# Dressing an antibody for Tir: a walk through the designs

Our target was the molecular chaperone Tir, or possibly one domain of it, and our binder was an antibody Fv with a heavy chain (HC) and a light chain (LC). Every structure and every binding outcome in this talk was computed; nothing was measured. Residues are numbered sequentially along each chain.

Target, Tir: MSENFKKVKAFLQELEYTILQENSDEELFVVEKDDAGITNLIIDCEDPIVIIEGVLFDVKTKTTELFESLLKKNREIIHGAFVLDETGTKVFFRDTLQLENLDLNELEASLNSLELLLSEYATEIIEFSK

Starting binder: VH: EVQLQQSGPELVKPGASVKISCKASGYTFTNHKMNWMKQSPEKSLEWIGEIKPKTGATTDNQKFKAKATLTVDKSSSTAYMQLKSLTSEDSAVYYCAREGGQYWGQGTSVTVSS VL: DIVLTQSPASLAVSLGQRATISCRASESLLFLIQSSIQWYQQKPGQPPKVLIYAIKYRASGVPARFSGSGSGTDFSLNIHPVEEDDIAMYFCQQYTRSSSTFGGGTKLEIK

The predicted pose of the binder on its target:
């Protein structure tokens, strides 16, 4: 049982994220923020890092245009990035932070980046998922 | 320890109403939405709707909108579902579950007698 | 409304073998961070118990022989090796911010 896992839980609750699933064995949370249109966001404490990730959409057709667009958008994202899974069939949002001395502002910044990404690129993500 | 304790079995006549309770403990009641499900004997689970305890706001399955009314009492950490105008089709086990599905009540059997 | 079609409705598997349960959505889940598939196990006289959330993540205390996968409209629950304790009903569920539906269920038996 890590103090970092307890700390991250307290930060998520302060940021008004709802904990849908708490897995103490793997030190992992599944969280939601309804007002931000976020559910099934994974917060995974893998000492020495915390991984923040959520599946955005499935890749139906792999095209140069899709991947180029995602890479260009990554230049504008302050925290985290669009990433592919190992098979190239799913696009994630993913960020990693150090657990040691993690504070509320660092976690908030990563989560706000996802919220902004969804609000700014929602229409384009929907088109990609078709 | 999170627990959802539902009220006991109901045997009711057609046309009556019943109010099922779901008392939550072990977490901050207003931090999670509460969901209600119906499971009739030879049928799958059906989602009835959900309620935000903080505001009382609901999102309802249209199929059940005229049948079920969801409410909460924040002071007792209890969610309620009222079923009205009961018919034999309403005979089922009804569950409350905290959003995310990690915690379910034990179920409340409702039997509508002829 | 998204309709979930589970198959098979009933499945008999020998101890130690693999059971695969399929769940097909009537339309693709468009924004996976805003909607997803969960899997439940239900034993007689008990409420459903979540096994898998967000397509592939095991709930706390769920053994590694349970796994979930899928994308688009096609999702599956895999149990390998099947043990006697796995005799139960299994349901998939989809949810969005505005609605939720369940599959029709699959009864797993040991033959």
């Amino acid at each position: 049982m890590s103090e970092n896992f307890k700390k991250v839980k307290a930060f998520l609750q302060e940021l008004e994220y709802t904990i849908l699933q708490e897995n103490s064995d793997e030190e992992l949370f599944v969280v939601e923020k309804d007002d931000a249109g976020i559910t099934n966001l994974i917060i995974d404490c893998e000492d020495p890092i915390v991984i923040i990730e959520g599946v955005l959409f499935d890749v139906k057709t792999k095209t140069t245009e899709l991947f180029e667009s995602l890479l260009k958008k990554n230049r504008e994202i302050i925290h985290g990035a669009f990433v592919l899974d190992e098979t190239g069939t799913k696009v994630f949002f993913r960020d990693t932070l150090q657990l040691e001395n993690l504070d509320l502002n660092e976690l908030e910044a990563s989560l706000n980046s996802l919220e902004l990404l969804l609000s700014e690129y929602a229409t384009e993500i929907i088109e990609f998922s078709k | 320890e999170v627990q959802l304790q539902q009220s006991g079995p109901e045997l009711v006549k057609p046309g009556a109403s019943v109010k099922i309770s779901c008392k939550a403990s072990g977490y901050t009641f207003t931090n999670h939405k509460m969901n209600w499900m119906k499971q009739s004997p030879e049928k799958s689970l059906e989602w009835i709707g959900e309620i935000k305890p903080k505001t009382g706001a609901t999102t309802d399955n249209q199929k059940f909108k005229a049948k079920a009314t969801l409410t909460v009492d924040k002071s007792s950490s209890t969610a309620y579902m009222q079923l009205k105008s009961l018919t034999s089709e309403d005979s089922a086990v009804y569950y409350c579950a905290r959003e995310g599905g990690q915690y379910w009540g034990q179920g409340t059997s409702v039997t509508v007698s002829s | 409304d998204i309709v979930l079609t589970q198959s098979p409705a009933s499945l008999a598997v020998s101890l130690g073998q693999r059971a695969t349960i399929s769940c097909r959505a009537s339309e693709s889940l468009l924004f996976l961070i805003q909607s997803s598939i969960q899997w439940y196990q239900q034993k007689p006289g008990q409420p459903p118990k979540v096994l898998i959330y967000a397509i592939k993540y095991r709930a706390s205390g769920v053994p590694a022989r349970f796994s979930g996968s899928g994308s688009g409209t096609d999702f599956s629950l895999n149990i390998h090796p099947v043990e006697e304790d796995d005799i139960a009903m299994y349901f998939c569920q989809q949810y969005t911010r505005s609605s939720s539906t369940f599959g029709g269920g699959t009864k797993l038996e040991i033959k």

Let's see how the starting design sat in its model. The LC did much of the greasy work. In CDR-L1, F31, L32 and I33 reached a hydrophobic patch on the target that included I38, V55, L56, L114 and I125. I33 also paired backbone to backbone with the target's T39 and V55. Nearby, LC Y95 in CDR-L3 hydrogen-bonded to the target's N40 and packed against it.

The HC worked a more charged edge. K33 in CDR-H1 formed salt bridges with the target's E32 and D34, and K52 in CDR-H2 formed another with D34. In CDR-H3, Q102 packed on the target's Q21, while E99 touched T18 and L20 but sat close to E32, a like charge. Each swap below was made on the running best, which at this point was the starting design.

## 1. HC G100L

Here is the binder carrying HC G100L, which was predicted to underperform the running best by a large margin. G100 sits in CDR-H3, where it made only slight contact with the target's L20. With leucine there, the model gave no pose we could trust, so there were no new contacts to read. My inference is that a bulky side chain was poorly tolerated where glycine had none. The running best stayed as it was.

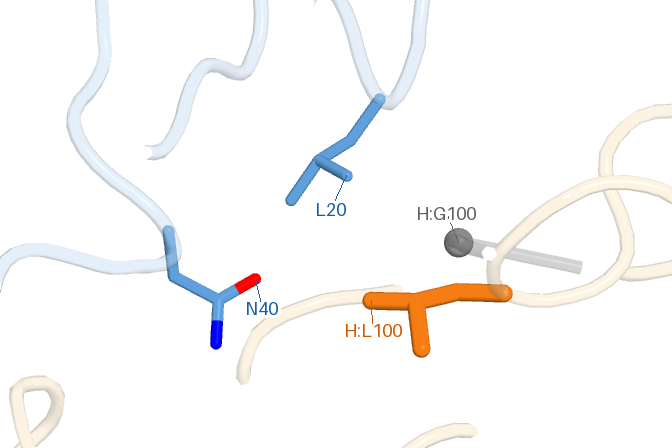
HC G100L in close-up, with the old side chain in gray, the new one in orange, and the target's L20 and N40 in blue. Only one of the repeated predictions is pictured each time, with dashes for its possible hydrogen bonds; a bond that most other predictions lack is treated as absent in the text.

## 2. LC I33L

Summary for LC I33L: a predicted improvement. I33, in CDR-L1, had packed on the target's I38, L56 and L114 and paired through its backbone with T39 and V55. In the new model, L33 made only light contact with G37 and L118, and LC Y95 no longer packed on N40. On contacts alone, you would not have called this a gain, and they don't explain it. What we can say is that the swap kept a hydrophobic side chain of the same size and changed its shape. I33L was carried forward as the new running best.

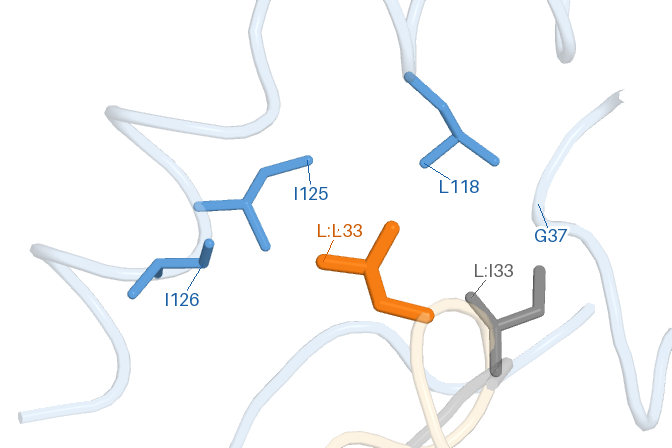
LC I33L in close-up, with the old binder laid onto the new pose and the target's G37, L118, I125 and I126 drawn.

## 3. LC S35A

Logged: LC S35A. Affinity for the target was predicted to be maintained. S35 is also in CDR-L1, where it lightly touched the target's T39 and N40. A35 did just the same. The swap removed a hydroxyl that had made no hydrogen bond to the target in the model, which probably explains why so little changed. The running best, with L33, stayed in place.

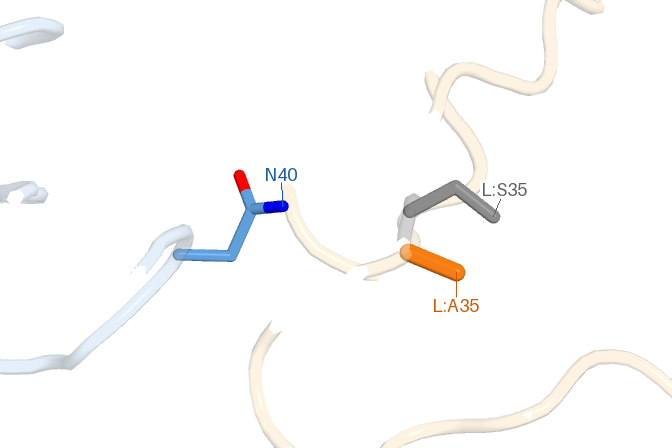
LC S35A in close-up, with the target's N40 drawn.

## 4. HC R98Y

Let's talk about HC R98Y. It was predicted to hurt binding to the target, and badly. R98 is in CDR-H3, and its only listed contact was a light one with the target's I19. The tyrosine version gave no reliable pose, so the contacts can't tell us what failed. The swap did remove a positive charge, and that loss may have mattered. The running best was unchanged.

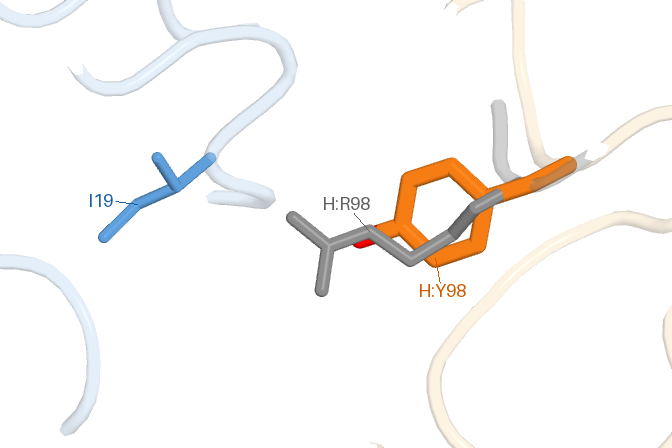
HC R98Y in close-up, with the target's I19 drawn.

## 5. HC R98G

Next is the binder carrying HC R98G, which was also predicted to fall far short of the running best. This was the same CDR-H3 position and the same light touch on the target's I19, but now the side chain was removed altogether. Again, no dependable pose came back. Tyrosine is large and glycine is tiny, so size alone doesn't account for both results. What the two swaps share is the loss of arginine and its charge, which is the likelier thread, though an unproven one. The running best still held.

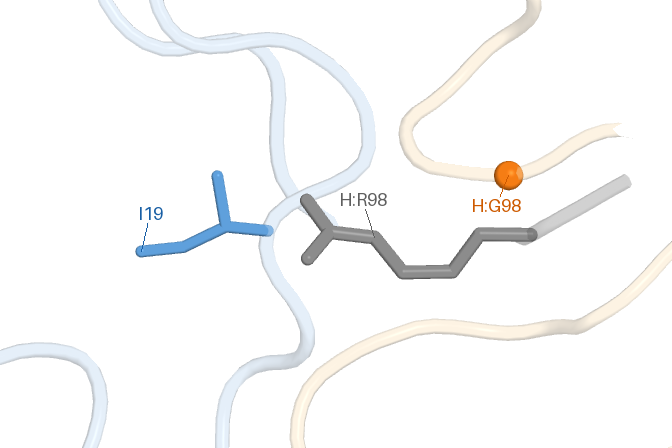
HC R98G in close-up, with the target's I19 drawn.

## 6. LC Y95R

Summary for LC Y95R: a neutral change, by prediction. In the running best, Y95 in CDR-L3 hydrogen-bonded to the target's N40. R95 instead formed a salt bridge with the target's E32, as you might hope for a positive charge near an acid. But elsewhere HC K33 lost its own salt bridge with E32, and HC K52 lost its bridge with D34. The likely reading is that the new charge pair was offset by those losses. The running best was kept.

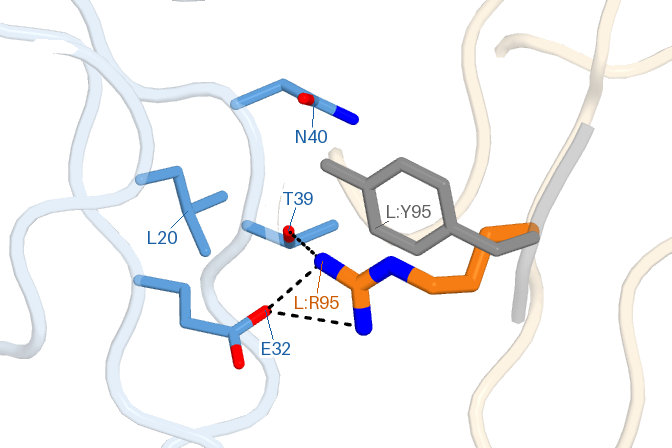
LC Y95R in close-up, with the target's L20, E32, T39 and N40 drawn.

## 7. LC S60Y

Logged: LC S60Y. Predicted affinity held steady. S60, in CDR-L2, packed on the target's N23 and hydrogen-bonded to D25. Y60 packed on both residues but lost the hydrogen bond. Away from the swap, LC R97 gained a salt bridge with the target's D34. Larger packing and a new charge pair may simply have balanced the lost polar contact. The running best didn't move.

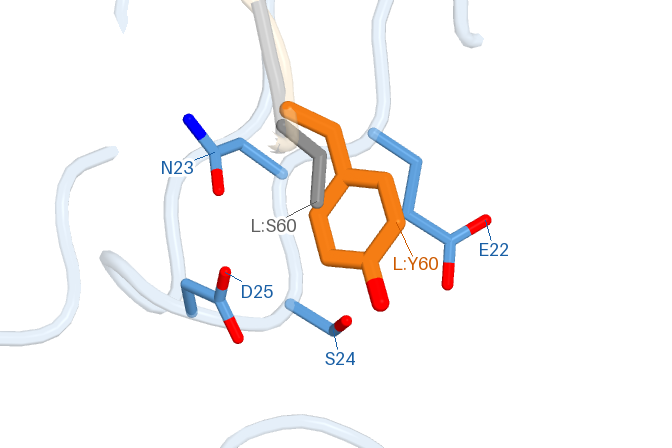
LC S60Y in close-up, with the target's E22, N23, S24 and D25 drawn.

## 8. HC G100E

Let's talk about HC G100E. It was predicted to hurt binding to the target, again by a large margin. We were back at the CDR-H3 glycine, whose backbone was now hydrogen-bonded to the target's Q21. E100 lost that bond and placed a negative charge near the target's E32. HC H32 also stopped packing on T18. Like charges repel, which probably added to the damage, but leucine had failed here without any charge, so glycine's lack of a side chain looks important too. The running best was retained.

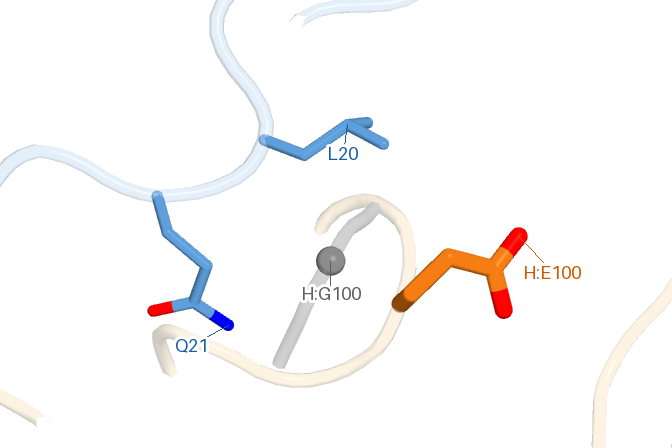
HC G100E in close-up, with the target's L20 and Q21 drawn.

## 9. LC S35I

Now the binder carrying LC S35I, which was predicted to match the running best. S35 had brushed the target's T39 and N40, and I35 lightly touched N40 alone. Next door, L33 gained a backbone-to-backbone hydrogen bond with the target's V55. Even so, the prediction hardly shifted. Alanine had been neutral here as well, so this position seems to have little say, probably because its contacts are so light. The running best carried on.

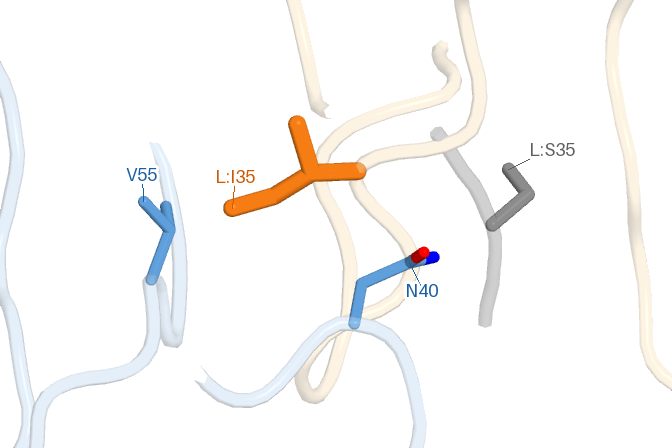
LC S35I in close-up, with the old binder laid onto the new pose and the target's N40 and V55 drawn.

## 10. LC S36R

Summary for LC S36R: a predicted setback. S36, in CDR-L1, packed on the target's N40. R36 kept that packing and added a hydrogen bond to the same residue, so the contact list looked richer while the prediction got worse. The contacts don't explain this. One possibility is that a long, charged side chain cost more to place here than its extra bond returned. The running best kept its serine.

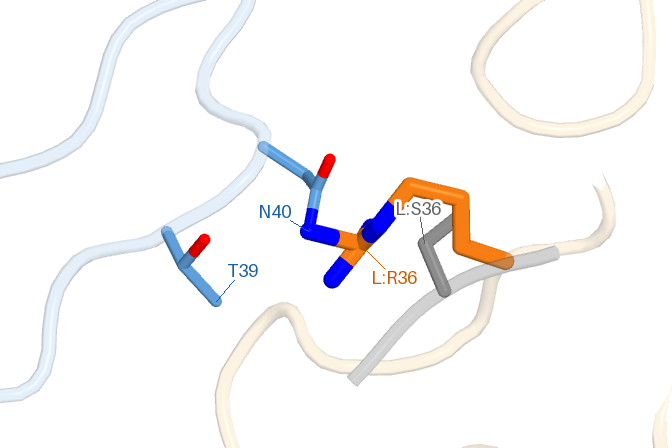
LC S36R in close-up, with the target's T39 and N40 drawn.

## 11. LC L30T

Logged: LC L30T. Affinity was predicted to be maintained. L30, in CDR-L1, lightly touched the target's L56 and S129. T30 made a hydrogen bond to D58, and its neighbor F31 gained packing on F57. The likely trade was greasy surface for a polar contact, with no clear net effect. The running best was not replaced.

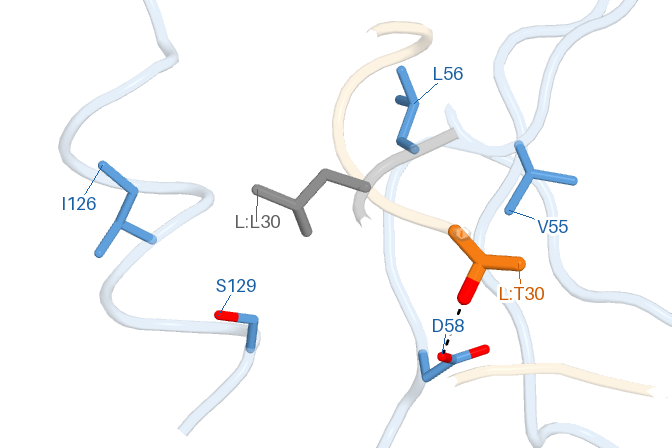
LC L30T in close-up, with the target's V55, L56, D58, I126 and S129 drawn.

## 12. LC Y53F

Let's talk about LC Y53F. It wasn't predicted to change binding to the target. Y53 is a framework residue that packed on the target's Q21, L28 and V30, and F53 packed on the same three. The only thing removed was a hydroxyl with no listed hydrogen bond to the target, so a flat result makes sense. The running best stayed put.

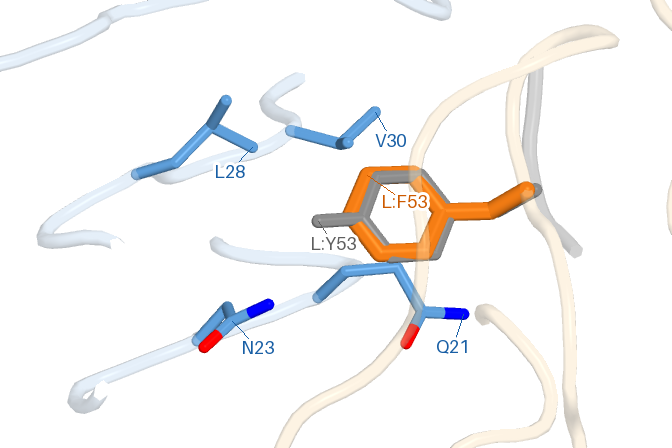
LC Y53F in close-up, with the target's Q21, N23, L28 and V30 drawn.

## 13. LC Y53V

Here is the binder carrying LC Y53V, which was predicted to outperform the running best. At this same framework position, Y53 had packed on the target's Q21, L28 and V30, while V53 packed on Q21 alone. Fewer contacts, better prediction: the contact list doesn't explain it. Perhaps a smaller hydrophobic side chain simply suited the spot better than an aromatic ring. Y53V joined I33L in the new running best.

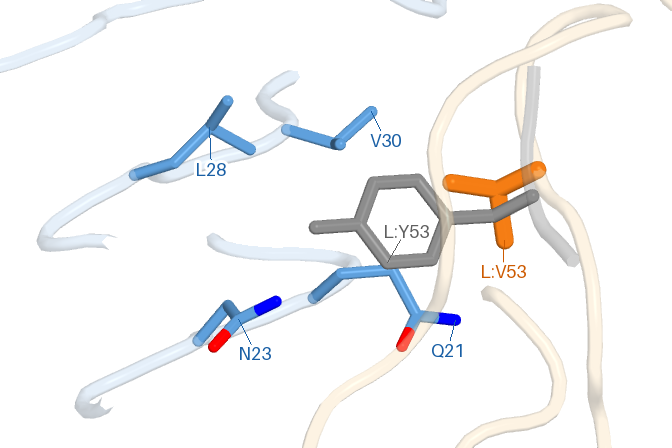
LC Y53V in close-up, with the target's Q21, N23, L28 and V30 drawn.

## 14. LC Y95F

Summary for LC Y95F: a predicted improvement. Y95, in CDR-L3, had hydrogen-bonded to the target's N40. F95 gave up that bond and packed on N40 instead. Elsewhere, LC L33 gained packing on the target's L41, and the backbone of LC G61 hydrogen-bonded to D25. The added packing probably outweighed the lost polar contact. Y95F was carried forward with I33L and Y53V.

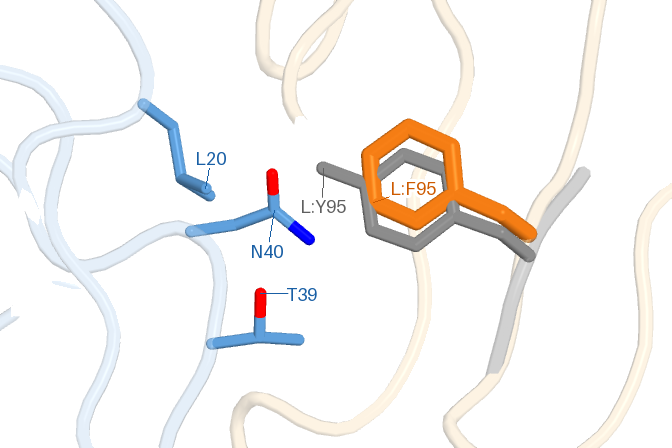
LC Y95F in close-up, with the target's L20, T39 and N40 drawn.

## 15. LC Y57F

Logged: LC Y57F. Affinity for the target was predicted to worsen. Y57, in CDR-L2, packed on the target's L28 and I42 and hydrogen-bonded to E53. F57 kept the packing and lost the bond. Since the hydroxyl was all that was removed, its bond to an acidic partner was probably worth having. The running best kept Y57.

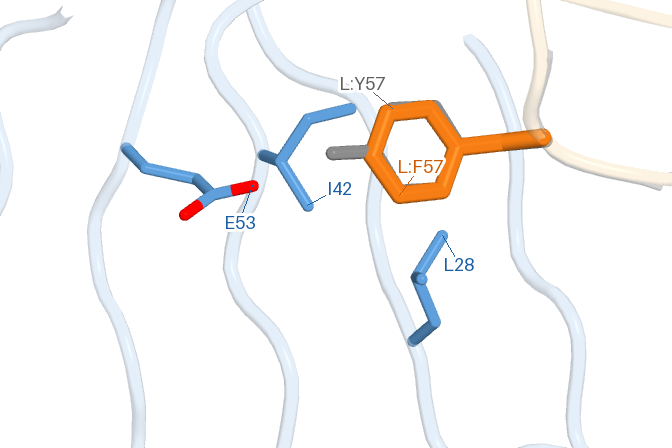
LC Y57F in close-up, with the target's L28, I42 and E53 drawn.

## Where we ended up

The overall best was the running best after design 14: the starting antibody with LC I33L, Y53V and Y95F, and an untouched HC. It was predicted to bind far better than the start, with a confident modelled interface.

Final binder: VH: EVQLQQSGPELVKPGASVKISCKASGYTFTNHKMNWMKQSPEKSLEWIGEIKPKTGATTDNQKFKAKATLTVDKSSSTAYMQLKSLTSEDSAVYYCAREGGQYWGQGTSVTVSS VL: DIVLTQSPASLAVSLGQRATISCRASESLLFLLQSSIQWYQQKPGQPPKVLIVAIKYRASGVPARFSGSGSGTDFSLNIHPVEEDDIAMYFCQQFTRSSSTFGGGTKLEIK

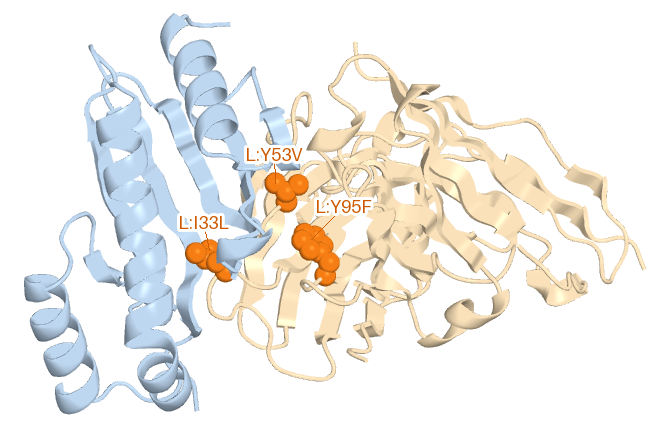
The whole final complex, with the target in pale blue, the binder in pale orange, and the side chains that differ from the start as orange spheres.

## What this target wants from a binder

The predictions favor a hydrophobic LC core. In the final model, L33 packed on the target's I38, L41, G54, L56 and L114, with F31 and L32 on neighboring greasy surface. Leucine was favored over isoleucine at 33. At 53, small, aliphatic valine was favored over tyrosine, while phenylalanine gained nothing.

Hydroxyls need judging one at a time. Phenylalanine was favored over tyrosine at LC 95, but Y57 did better keeping its hydroxyl, which bonded to the target's E53.

On the HC side, positive charge suits the target's acidic E32 and D34. K33 and K52 filled that role in the final model, though neither was itself swapped. Adding another positive charge nearby, as in Y95R, brought no predicted gain.

What to avoid? In CDR-H3, the predictions favor leaving G100 and R98 alone: both swaps at each position were heavily penalized, for reasons the models only partly show. Arginine at LC 36 was also disfavored. LC 30, 35 and 60 tolerated the swaps tried, so they look like places with some freedom, not places to expect large gains.